# Substitutions in a minibinder against a phage head closure protein

Target, a phage head closure protein from Lactobacillales: MSLLNDLQWIAELQLIEEYIDDSDKPYEKRTKIRDLYYIEIGITAEEKYLSQQAKTNVVRRIKCRWDKTINEKTNGLKIDGVEYNISRIYTLPTRREMELSLAYVD

Starting minibinder, 94 residues: GDAEILQMVKDLRAEYTQKIKDAIANWEEGGVSLKGLKEALKKLFEAFEPKARAILEKGMAEGFKDMEQLEQDLEWILFSIFDALQRADELMAQ

Folding the sequences together gives this model.
């Protein structure tokens, strides 16, 4: 059950911006937008396997309040010092909730 | 039984509805800053988690008929705390 997990419950919601350095090399900058409060929901062995086949490598899944401004391209998360990309968003608008599938940043 | 577990959820919902209201009122009356309100709300979440766990464990042990609904009812209370925290953060950003 997700409520019984003894995990961190505060994430940093990040804005991801892409820039080009003086050598025409792209790089990313992440800045904190706000705190994001969440509960951990587990990933299945099947979900992990399928994500590895798609090369997304989902390592965690969380549930938080629905925020339609969050998207996979411009947002990331930082949880307990570790940065993540959002690989998938599943929305539950009637409950005002959303599920975020997270992958490590390379 | 089921009636006892449902009553525990109702009681917990009423308790946390009131605790959230009281924390917000204390901030509105000038008793704490927005940072103080945020810290009070974080403490409410930390106190809520073991209470919710106890209800879920009792439901499992006694074979409560709809554990998915029980979990959702408890999550609803939890997300009311998250709503208040997010609201405080928005006000701090102004």
């Amino acid at each position: 059950m997700s409520l019984l997990n003894d995990l961190q419950w505060i994430a940093e919601l990040q804005l991801i911006e892409e820039y080009i350095d003086d050598s025409d090399k792209p790089y990313e900058k992440r800045t904190k937008i706000r705190d994001l409060y969440y509960i951990e929901i587990g990933i299945t062995a099947e979900e992990k396997y399928l994500s590895q086949q798609a090369k997304t490598n989902v390592v965690r899944r969380i549930k938080c309040r629905w925020d339609k401004t969050i998207n996979e391209k411009t947002n990331g998360l930082k949880i307990d010092g570790v940065e993540y990309n959002i690989s998938r968003i599943y929305t539950l608008p009637t409950r005002r909730e959303m599920e975020l599938s997270l992958a490590y940043v390379d | 039984g089921d009636a006892e577990i449902l009553q525990m959820v109702k009681d917990l919902r009423a308790e946390y509805t009131q605790k959230i209201k009281d924390a917000i009122a204390n901030w509105e009356e000038g008793g704490v800053s927005l940072k103080g309100l945020k810290e009070a709300l974080k403490k409410l979440f930390e106190a809520f988690e073991p209470k919710a766990r106890a209800i879920l464990e009792k439901g499992m042990a006694e074979g409560f008929k709809d554990m998915e609904q029980l979990e959702q009812d408890l999550e609803w209370i939890l997300f009311s705390i998250f709503d208040a925290l997010q609201r405080a953060d928005e006000l701090m950003a102004q």

Binder helices 2 and 3 face a site comprising the target's N-terminus (M1 to L4), an aromatic patch (W9, Y37, Y38) and a strand surface (I39, K63, C64, R65, E97). All structures and binding changes here are predicted by computer, with nothing measured in the lab. Each variant is made from the baseline, the best design so far.

## Helix 2 and the face of helix 3

What does F45→V do where helix 2 rests on target W9? The modelled interface improves greatly, and this becomes the baseline. V45 still touches W9, while binder E49 and L78 reach target L4 and binder F79 reaches target I39. The smaller side chain may let the helices settle differently.

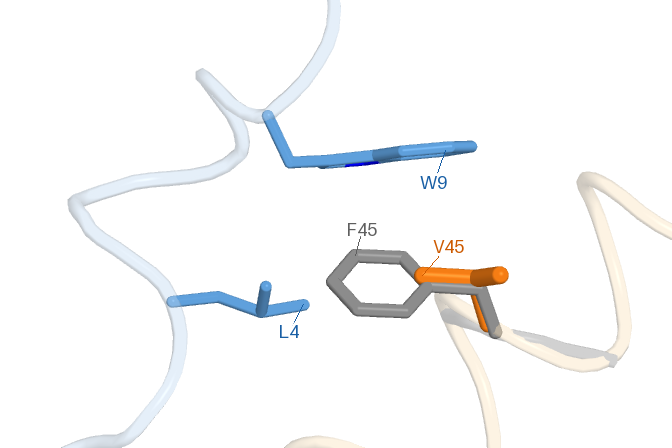
F45→V beside target L4 and W9, with the old side chain gray, the new one orange and target residues blue. The close-ups each come from a single predicted structure, whose polar contacts are dashed; the description keeps to bonds found in a majority of the models.

How does F79→E + D89→M fare? Binder F79 covers the strand surface, and D89 hydrogen-bonds to target Y37 near D35. The modelled interface deteriorates sharply, leaving no reliable binding arrangement. Burying a charge in place of the ring is a plausible cause, though neither substitution is tested alone.

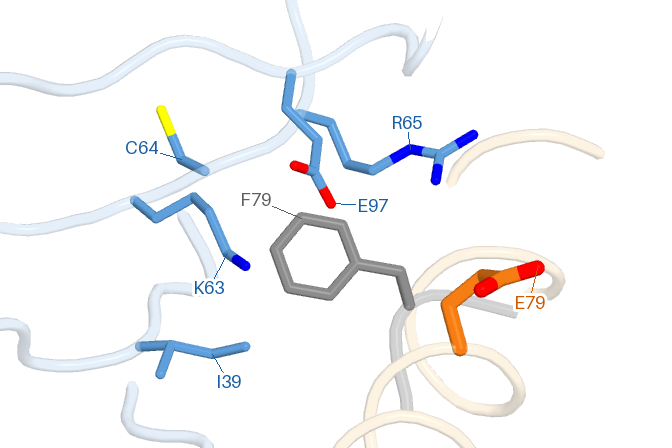
F79→E with target I39, K63, C64, R65 and E97.

## A binder loop

What about F64→H, at a loop residue with no lasting target contact? The modelled interface is essentially unchanged, and the baseline stays. H64 also makes no lasting contact, which probably explains the indifference.

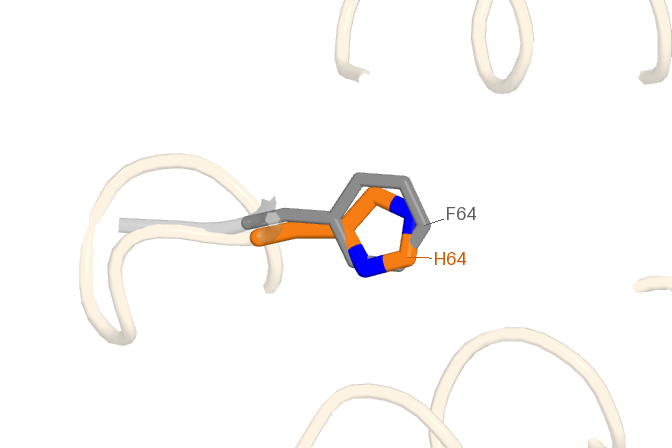
F64→H, with no target residue near enough to draw.

## The aromatic patch and strand surface

What follows from F82→D, where the binder's ring lies against target W9, Y37 and Y38? The modelled interface deteriorates severely, and the binder cannot be placed with confidence. Aspartate likely sacrifices ring packing while bringing a charge into a nonpolar patch.

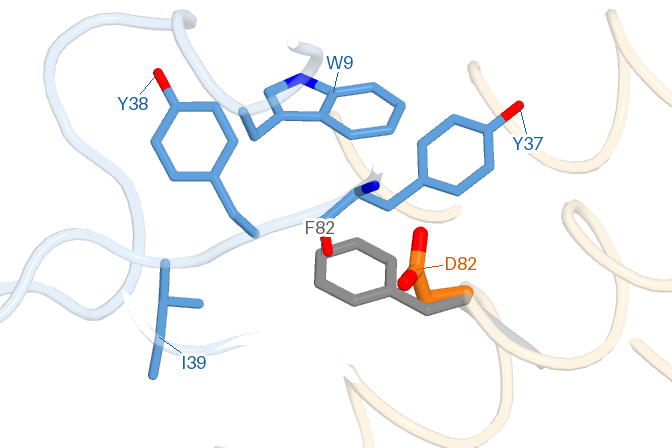
F82→D laid onto the earlier design's pose, with target W9, Y37, Y38 and I39.

And F82→Y, against those same three target residues? The modelled interface holds level, so F82 stays. Tyrosine keeps the packing and adds a hydrogen bond to the backbone of target Y38. That bond may only repay the cost of removing water from the hydroxyl.

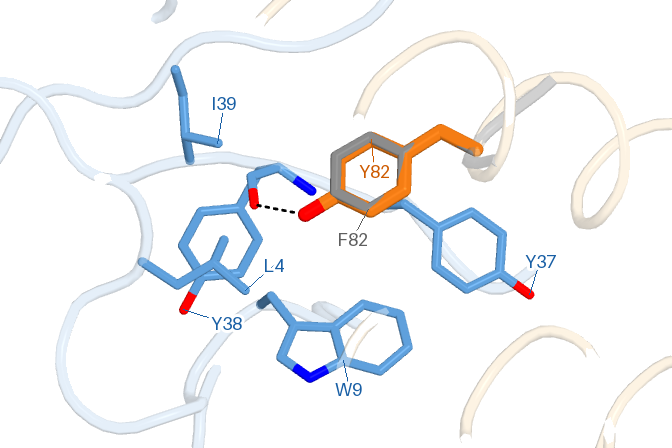
F82→Y with target L4, W9, Y37, Y38 and I39.

How does F79→Q + F82→M affect the binder's hold on the strand surface and aromatic patch? A large deterioration of the modelled interface follows, with no dependable pose. Flexible chains probably replace the flat rings poorly, although their separate effects are unknown.

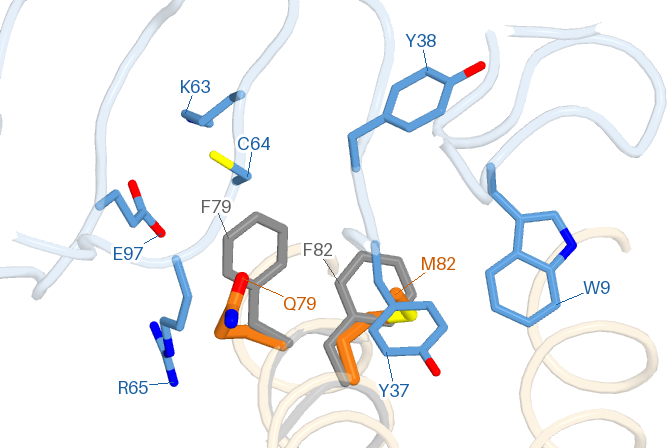
F79→Q + F82→M laid onto the earlier design's pose, with target W9, Y37, Y38, K63, C64, R65 and E97.

What happens with K38→N + L85→F? Binder K38 forms a salt bridge with target D35, and L85 touches target W9 and Y37. The modelled interface deteriorates greatly. N38 loses the bridge and only grazes Y37, while F85 keeps both partners. The lost charge pair, the extra bulk or both could be responsible.

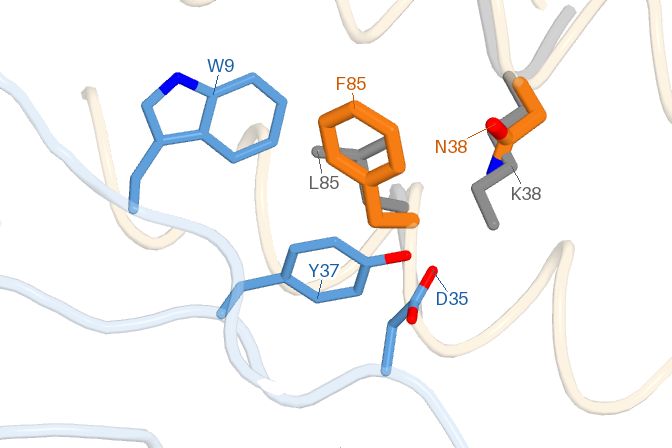
K38→N + L85→F with target W9, D35 and Y37.

What does V45→Y + F79→Y do, at binder positions facing target W9 and the strand surface respectively? The modelled interface deteriorates. Y45 still meets W9; Y79 hydrogen-bonds to target E97 but leaves K63 and C64. Renewed bulk at 45 may contribute, consistent with valine's advantage over phenylalanine.

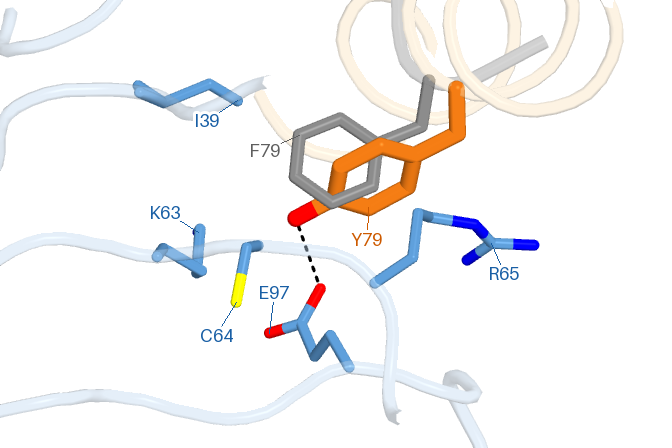
F79→Y with target I39, K63, C64, R65 and E97.

How about E75→D + F82→I? Binder E75 touches target L3 and I39 and pairs with K63, while F82 occupies the aromatic patch. The modelled interface deteriorates steeply, and no trustworthy pose emerges. Aspartate may be too short for the salt bridge, and isoleucine may fill the ring's space poorly.

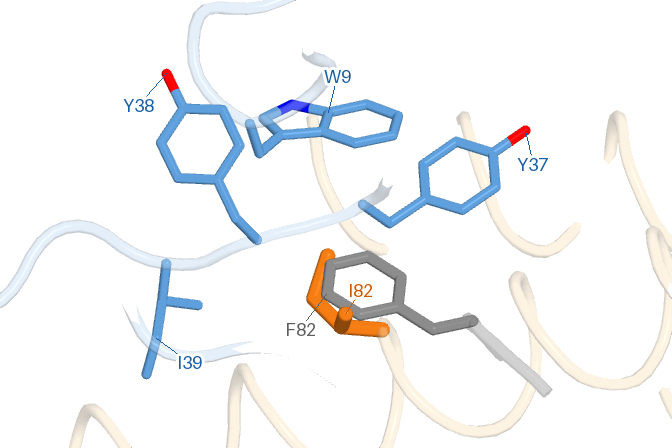
F82→I with target W9, Y37, Y38 and I39.

## The edges of the site

What comes of M60→V + D89→F, where binder M60 touches target M1 and D89 hydrogen-bonds to target Y37? The modelled interface deteriorates heavily. V60 just brushes target L4, and F89 lies against target R34 without the hydrogen bond. Both variants replacing D89 fare badly, suggesting that the bond matters, but neither isolates it.

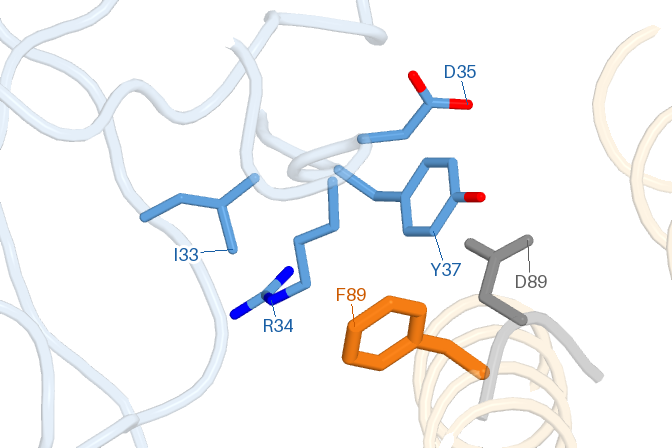
D89→F with target I33, R34, D35 and Y37.

What does M67→T do to another binder contact with target M1? The modelled interface stays about the same, and M67 is retained. T67 has no persistent partner, while a backbone hydrogen bond appears between binder Q72 and target R95. The methionine contact seems dispensable.

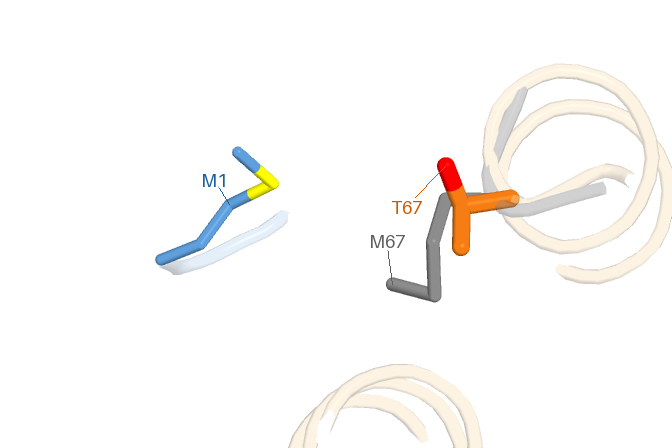
M67→T beside target M1.

How does L56→I + Q86→F compare? Binder L56 touches target M1 and L3, while Q86 skims target R34, Y37 and R65. Little changes in the modelled interface, and neither substitution is kept. I56 retains only L3, and F86 rests on R34, so small gains and losses may cancel.

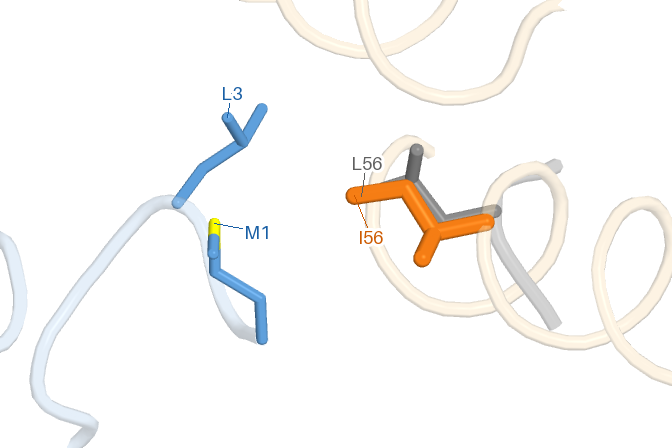
L56→I with target M1 and L3.

## The middle of helix 3

What happens when F82→A puts a methyl group in place of the ring facing target W9, Y37 and Y38? The modelled interface deteriorates drastically, leaving the binder's placement uncertain. Since alanine adds no charge, losing the ring appears sufficient to do the damage.

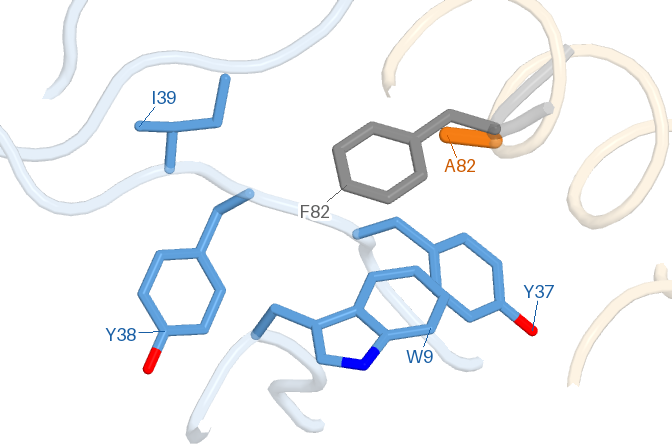
F82→A with target W9, Y37, Y38 and I39.

What about Q72→V + F79→L, where binder Q72 grazes target R95 and F79 spans the strand surface? The modelled interface deteriorates. V72 remains marginal, while L79 keeps most partners but trades packing on target R65 for a backbone hydrogen bond. Leucine may cover this surface less fully than a ring.

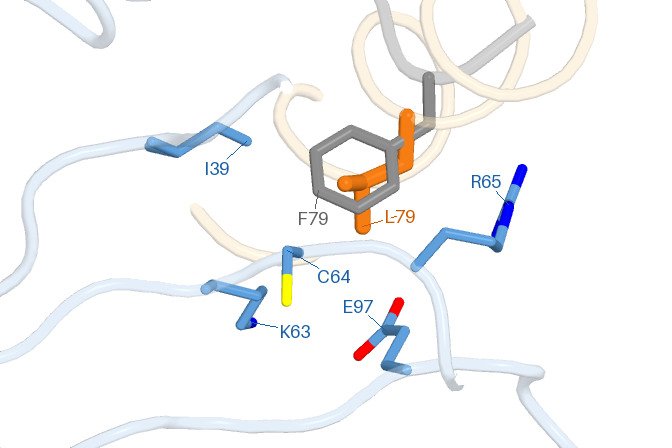
F79→L with target I39, K63, C64, R65 and E97.

How does E75→L + F79→E fare, replacing the binder's salt bridge to target K63 and the neighbouring ring? The modelled interface deteriorates markedly. L75 keeps target L3 and I39; E79 takes over the bridge but sits near target E97 and loses C64 and R65. Repulsion and reduced packing probably outweigh the relocated charge pair.

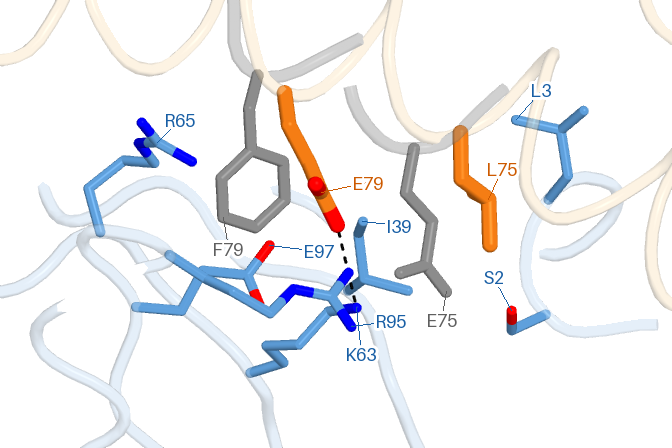
E75→L + F79→E with target S2, L3, I39, K63, R65, R95 and E97.

What results from F82→V + L85→V, at two binder residues sharing target W9 and Y37? The modelled interface deteriorates greatly, with no convincing pose. The valines are probably too short to cover the patch, though the share due to position 85 is unknown.

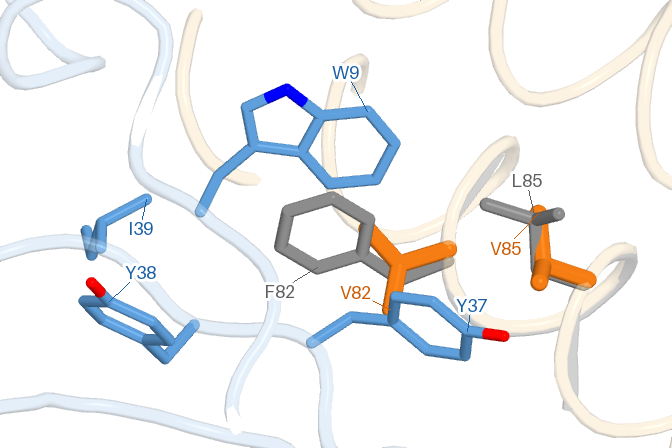
F82→V + L85→V laid onto the earlier design's pose, with target W9, Y37, Y38 and I39.

## The target's N-terminus

What does E49→L + E57→Y do? Binder E49 hydrogen-bonds to target S2 and touches L4, while E57 has no regular partner. The modelled interface improves, and both substitutions join the baseline. L49 only brushes target L3 and W9, but binder Y57, R53 and L56 now gather around target L4, and R53 hydrogen-bonds to the backbone of L3. Better burial of L4 may explain the gain, which cannot be assigned to either substitution alone.

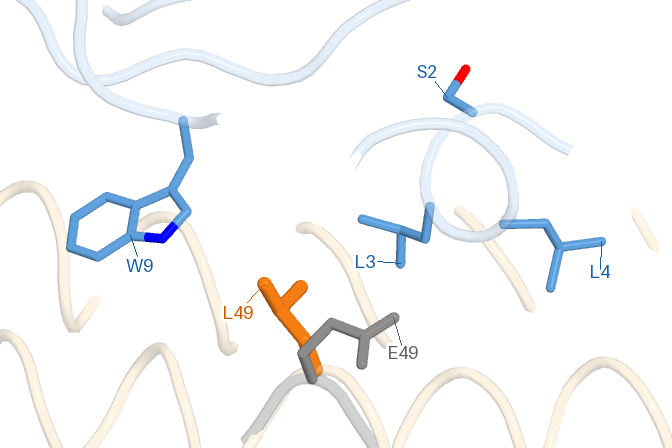
E49→L with target S2, L3, L4 and W9.

## The whole interface

The best design carries F45→V + E49→L + E57→Y, and its modelled interface is confident and much improved over the start.

Its sequence: GDAEILQMVKDLRAEYTQKIKDAIANWEEGGVSLKGLKEALKKLVEAFLPKARAILYKGMAEGFKDMEQLEQDLEWILFSIFDALQRADELMAQ

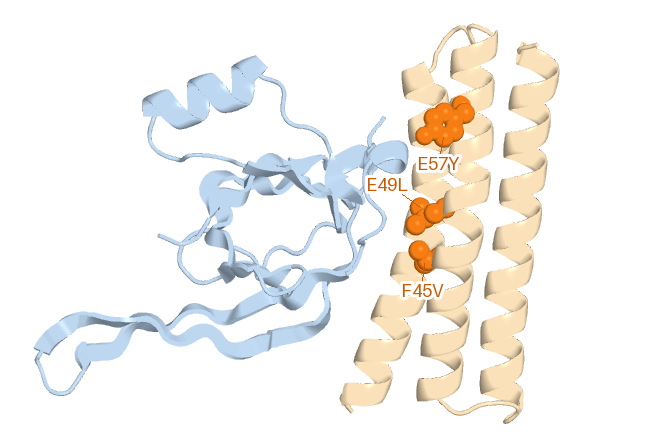
The final complex, with the target pale blue, the binder pale orange and side chains that differ from the start as orange spheres.

What does this target want from a binder? The predictions favor two rings on helix 3: phenylalanine at 79 across the strand surface, and phenylalanine or tyrosine at 82 on the aromatic patch, supported by L85. Around them, the best design keeps salt bridges from binder K38, E75 and D83 to target D35, K63 and R65 respectively, plus the hydrogen bond from binder D89 to target Y37, though none is tested alone.

On helix 2, the predictions favor a small valine at 45 and the L49 and Y57 pair near the target's N-terminal leucines. Binder positions 64 and 67 appear tolerant. The predictions argue against a bulky ring at 45, an acid at 79 beside target E97, and small or charged residues at 82.